# Side-chain replacements in a minibinder against an AfsR/SARP family regulator

The target is an AfsR/SARP family transcriptional regulator from Micromonosporaceae, possibly a single domain of it.

Target sequence: MQRCDSHYSLDVPDESVDERLFRTEYTAAAQLAENGDPAEASMRLRHALRLWRGNALEGIGSDQLVGEATRLDEIRMHALEQLVNWEFAEGRYHKMIPDLCLWSDTYPHNEHLHARLAEALHHASRTAEALEVLRQLHHRLDRELGIRPGPVVLNLEAQLRRPTPTSAPGSPVDLAALKDIHATLANLTETMQALIKDVPALSRADSHRLSDKV

Starting binder sequence: SSSDMEVVEYYFSKMLESYERGNKYLLGRYFDELFSFVFQRLLEVPDLEEFEEKYAQLMEVKRAAERLLQ

Predicted complex (target, then binder):
Amino acid sequence: MQRCDSHYSLDVPDESVDERLFRTEYTAAAQLAENGDPAEASMRLRHALRLWRGNALEGIGSDQLVGEATRLDEIRMHALEQLVNWEFAEGRYHKMIPDLCLWSDTYPHNEHLHARLAEALHHASRTAEALEVLRQLHHRLDRELGIRPGPVVLNLEAQLRRPTPTSAPGSPVDLAALKDIHATLANLTETMQALIKDVPALSRADSHRLSDKV
Amino acid sequence: SSSDMEVVEYYFSKMLESYERGNKYLLGRYFDELFSFVFQRLLEVPDLEEFEEKYAQLMEVKRAAERLLQ
């Protein structure tokens, strides 16, 4: 297509342009949410997701590495989860059901999307349907991949079936793991804050051009 | 900015409370929210090499959280 194509005249493909545009729009949407406008953040993020144009890195004449395609898919899936977080924070469970149905059909093995659909159904007083969504996911994962669901699905099922919560405390080994997670995330946050703060405004604009090299 | 660490501490306090109550679903939900916040900051990191290093660490944390939630 253009000289930025993934066809190896350069390592600046169309999908690299789409990623740069997406990251810029994601950052703008996140700033809107931080400024107390999650409805506008959601609208902006929906626009950014349309810029992704499906799975261009997977299906278009590119010799790029599977690892790069996996990273881009993870970023996209994180953005979908963030969109759901912002909408659910606004109490928009019922309105999200059509979108979550579509996304779950598009990604039939994605456990997080199905859990979010079940969550939305439960908040809409459709708990029997929520449990059926999770049951069908169980069967699909077993039949098609030979696996069981992970903890997101299993813990949600347990919550939906219980009339009252259980108060059993966790183990000392689990507490140590929790504290390690906290320490790592705190350190990452501090380190990234320093990296972001030290960047001049001109260099920040150039960072989006740097992602084109990838 | 200067409040980023306050966000981290808030979500960790909610995670700890959920852990003490044995509520693995809420523990996972608060972790997902904290993870989303940290990922949001990662997208603001301008240097590609720093981005990829931090991304790898963040994914290791996600795997550790998944093991914790089992």

All structures and binding outcomes here are computed predictions, and none comes from an experiment.

## Candidate 1: K24V and R41E

With K24V and R41E in binder helix 2, computed binding goes down sharply from the starting baseline. V24 touches target N155, as the lysine does. Reversing the charge at 41, however, turns a salt bridge with target E34 into a like-charge encounter. The binder adopts a different pose, with E41 reaching target I196 and R204. Repulsion is a plausible cause, though the pair leaves it unproven.

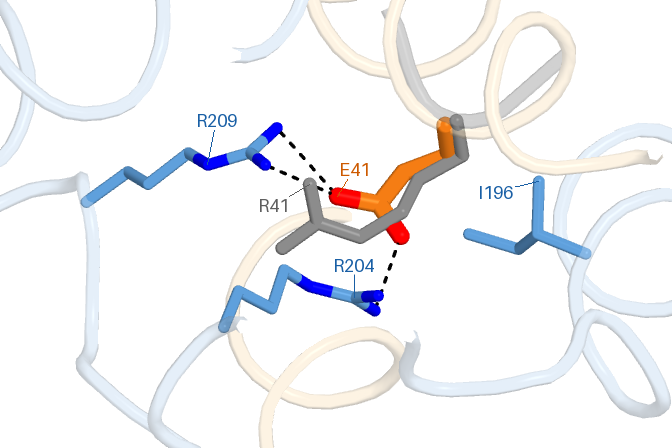
R41E near target I196, R204 and R209, with the old binder laid onto the new pose (old side chain gray, new one orange, target residues blue). Throughout, dashed lines are the polar contacts of just the one model drawn; the text follows the consensus of the predictions, so the two can differ.

## Candidate 2: F37S and V45W

Combining F37S in helix 2 with V45W in the following loop comes out behind in the prediction. F37 only grazes target T189, and serine makes no lasting contact. W45 trades valine's contact with target M192 for L195, I196 and a backbone hydrogen bond to R23, while neighboring E44 and P46 lose target contacts. The bulky ring may disturb the loop, but either replacement could be responsible.

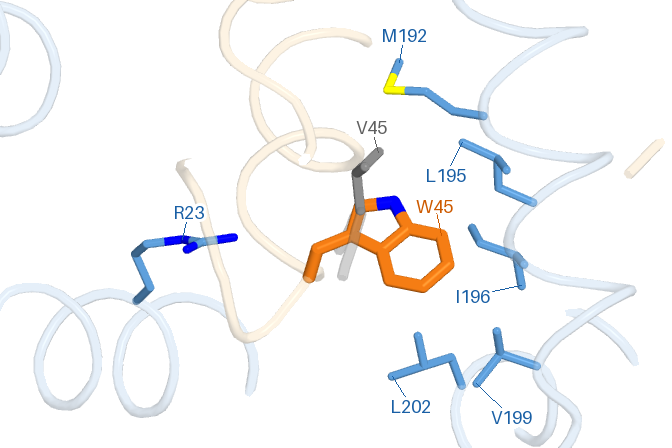
V45W among target R23, M192, L195, I196, V199 and L202.

## Candidate 3: L43D

L43D, in helix 2, falls far behind in the prediction. Leucine rests against target Y26, whereas aspartate finds no stable partner. The pose shifts, and binder M15, Y25 and R29 lose contacts too. This suggests that the aromatic patch needs a nonpolar neighbor.

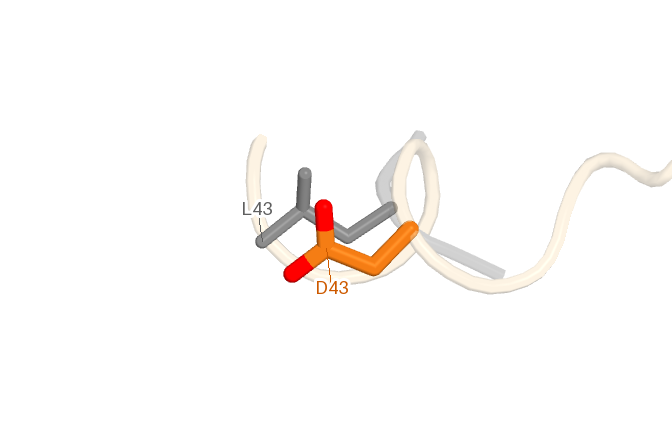
L43D, with the old binder laid onto the new pose and no target residue near enough to draw.

## Candidate 4: F12S

Computed binding goes up with F12S in helix 1, making this the new baseline. Phenylalanine contacts target L178 and H182, while serine keeps only H182. Binder M15 now reaches H182 as well, although E9 loses its hydrogen bond there. A smaller residue may let the helix settle better, but the contacts do not clearly explain the gain.

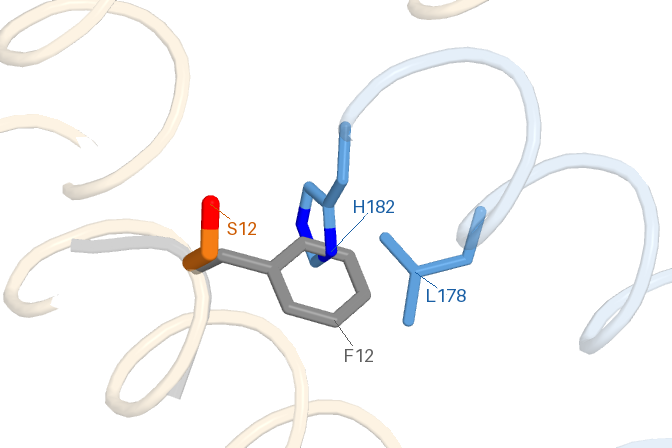
F12S beside target L178 and H182.

## Candidate 5: R29E and E44T

R29E and E44T, both in helix 2, send computed binding far down. In the baseline, R29 forms a salt bridge with target E119 and a hydrogen bond with N85, despite lying near R116. E44 touches target T27 and I196, close to the like-charged E34. The candidate has no reliable pose, so its contacts cannot be read. An acid near E119 is a reasonable suspect, but E44T may contribute.

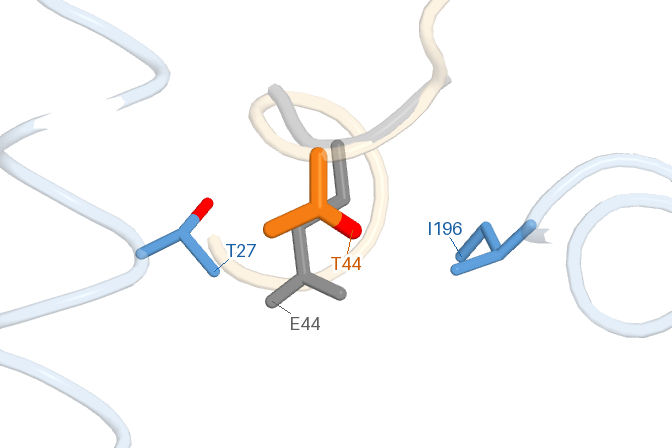
E44T with target T27 and I196.

## Candidate 6: N23D

N23D, in the loop between helices 1 and 2, comes out well behind in the prediction. Asparagine brushes target Q159, aspartate brushes T166, and binder Q40 loses contact with target Y26. These small changes do not account for so large a drop.

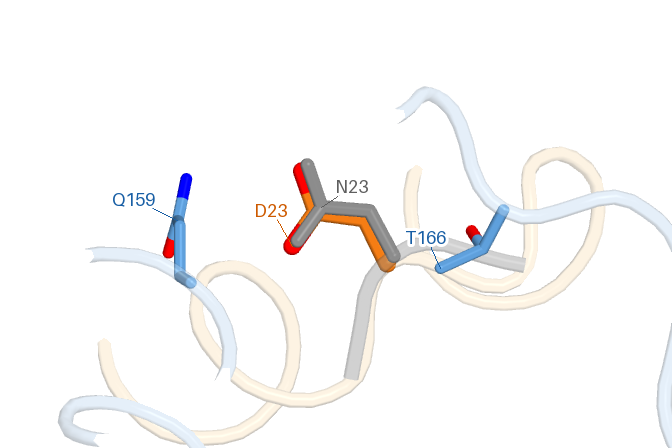
N23D near target Q159 and T166.

## Candidate 7: Q70I

Replacing the binder's C-terminal residue, Q70I, leaves computed binding about level. Both side chains lie against target P151, so extra hydrophobicity seems to add little here. The baseline keeps Q70.

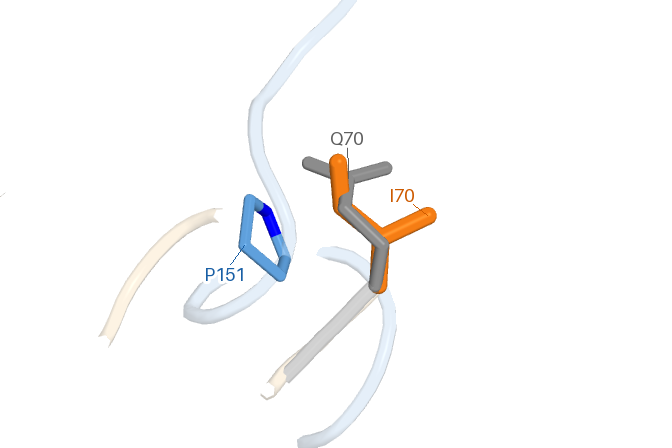
Q70I next to target P151.

## Candidate 8: A64K

A64K in helix 3 roughly ties with the baseline in the prediction. Lysine preserves alanine's contact with target I181 and adds a salt bridge to D180. Exposed ion pairs often gain little over being solvated, which may apply here. The replacement is not kept.

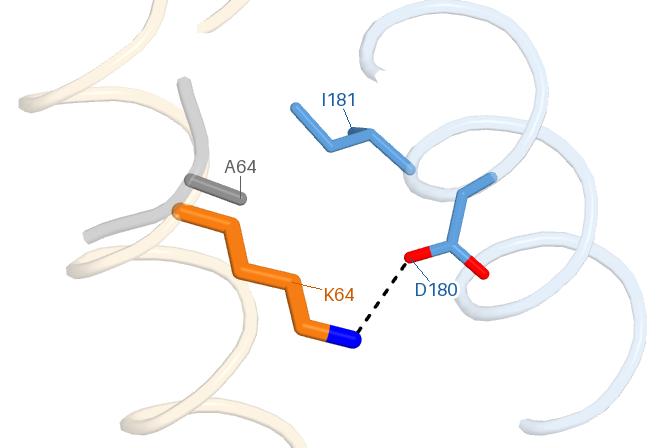
A64K with target D180 and I181.

## Candidate 9: L48E

L48E, early in helix 3, comes out ahead in the prediction and joins F12S in the baseline. Leucine hardly reaches target R71, whereas glutamate forms salt bridges with target R20 and R23. Matching this basic patch apparently outweighs losses elsewhere: binder R29's bridge to target E119 and binder F35's contact with H78.

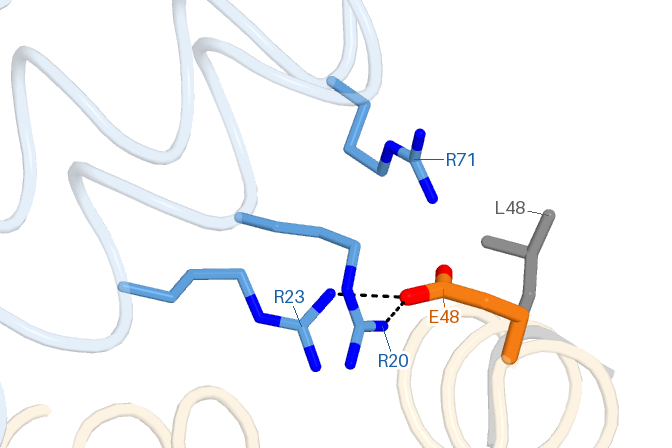
L48E among target R20, R23 and R71.

## Candidate 10: E66H

With E66H in helix 3, computed binding goes down steeply. Glutamate is only marginally in touch with target P151, and histidine holds no steady contact. The pose shifts, moving binder M5 from target A186, T189 and E190 to Q193 and I196. The local contacts leave the cause unclear.

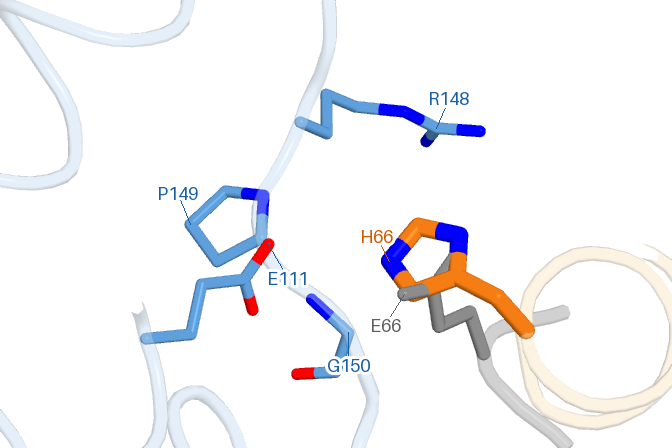
E66H near target E111, R148, P149 and G150.

## Candidate 11: D32F and E50M

Together, D32F in helix 2 and E50M in helix 3 come out ahead in the prediction, and both enter the baseline. D32 sits unfavorably close to target E81, while phenylalanine removes that charge and nestles against target H112 and V152. M50 keeps glutamate's contact with target L195, now with a nonpolar side chain. Both changes make chemical sense, and neither can be credited alone.

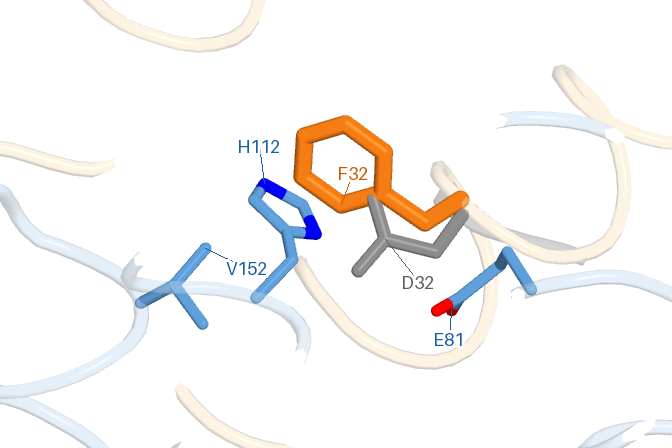
D32F with target E81, H112 and V152.

## Candidate 12: Y25R

Computed binding goes down heavily with Y25R in helix 2. Tyrosine hydrogen-bonds to target E119 and lies against N155, L156 and Q159. Arginine might seem a natural partner for E119, yet it only skims N155 and Q159, and binder R29 loses its bridge to target E81. The site appears to need the ring's shape along with its hydroxyl.

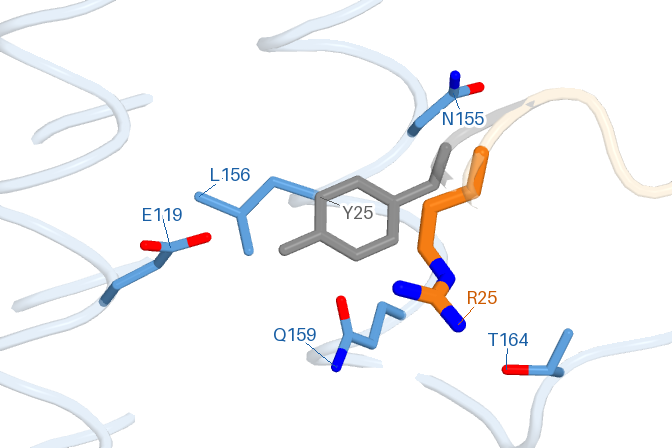
Y25R among target E119, N155, L156, Q159 and T164.

## Candidate 13: Y19W and Y55F

Y19W in helix 1, paired with Y55F in helix 3, leaves computed binding essentially unchanged. W19 retains tyrosine's contacts with target G170, L175 and L178 and its hydrogen bond to the S171 backbone. It gains P169 and a backbone hydrogen bond with G170, but gives up D174 and the bond to L175's backbone. F55 touches target R71 and E74, as Y55 does. The aromatic swaps seem tolerated together, and the baseline keeps both tyrosines.

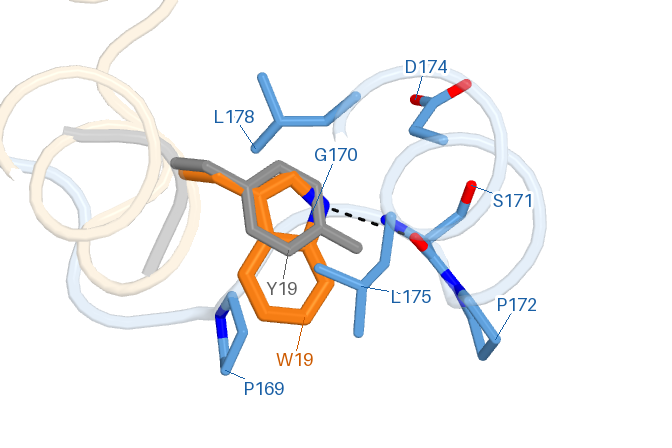
Y19W with target P169, G170, S171, P172, D174, L175 and L178.

## Candidate 14: R41A

R41A in helix 2 lands far behind in the prediction. The salt bridge with target E34 disappears, and alanine makes only glancing contact with target M192 and I196. Unlike candidate 1, this isolates position 41 and shows a large drop without adding a repelling charge. Both results fit an important role for the arginine's pairing with E34.

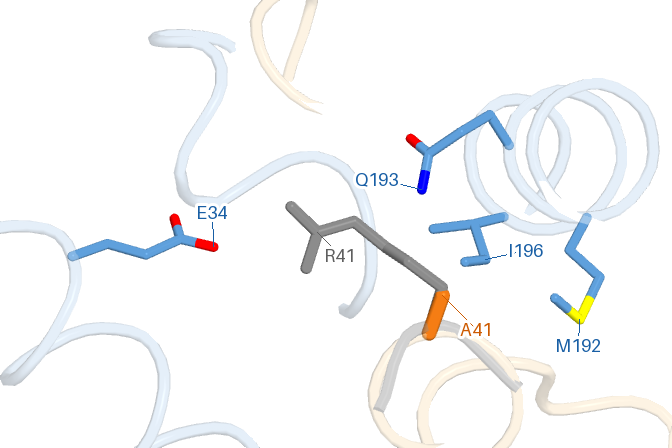
R41A near target E34, M192, Q193 and I196.

## Candidate 15: M15V

For M15V in helix 1, computed binding goes down by a wide margin. Both residues touch target L178, but binder R29, F32 and Q40 lose their respective contacts with target E81, V152 and Q82. Valine is shorter, β-branched and less suited to helices, so it may change how the binder sits, although the local contact does not establish this.

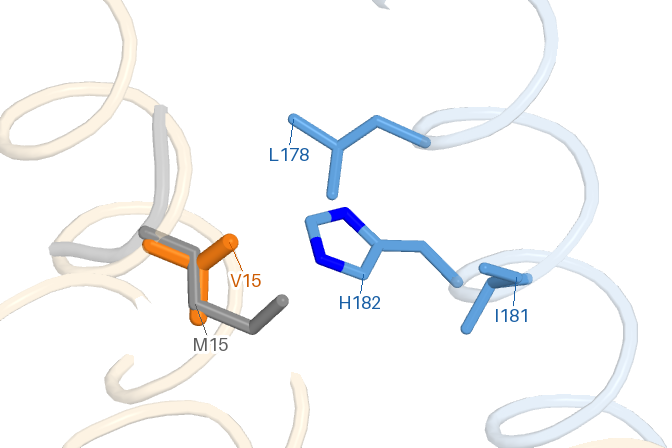
M15V beside target L178, I181 and H182.

## The resulting design

The best design is candidate 11, carrying F12S, D32F, L48E and E50M. It comes out far ahead of the start in the prediction, with a confidently modelled interface.

Final binder sequence: SSSDMEVVEYYSSKMLESYERGNKYLLGRYFFELFSFVFQRLLEVPDEEMFEEKYAQLMEVKRAAERLLQ

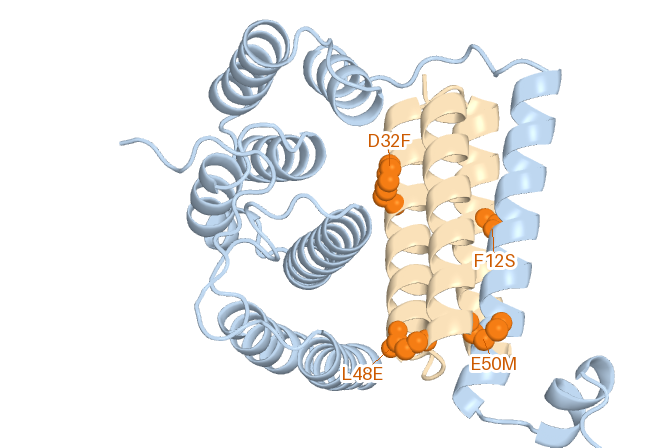
The whole final complex, with the target pale blue, the binder pale orange and side chains that differ from the start as orange spheres.

## What this target wants from a binder

The predictions favor broad nonpolar coverage of the target helix running from L175 to I196, supplied by binder residues including M15, Y19, F31, L34, V38, L42, L58 and L68. Along this stretch, methionine does much better than valine at binder position 15, while serine beats phenylalanine at 12. Elsewhere, they favor leucine at 43 against target Y26 and tyrosine at 25 against target E119 and L156. F32, by target H112 and V152, and M50, by L195, are supported as a pair.

Charges are favored where they complement the target: arginine at binder 41 opposite E34, glutamate at 48 opposite R23, and probably arginine at 29 near E81 and E119. An added salt bridge is no guarantee, as position 64 shows.

The predictions argue against an acid at binder 43, against removing R41 or Y25, and against assuming that lightly contacting positions are free to change, since both N23D and E66H sharply lower computed binding.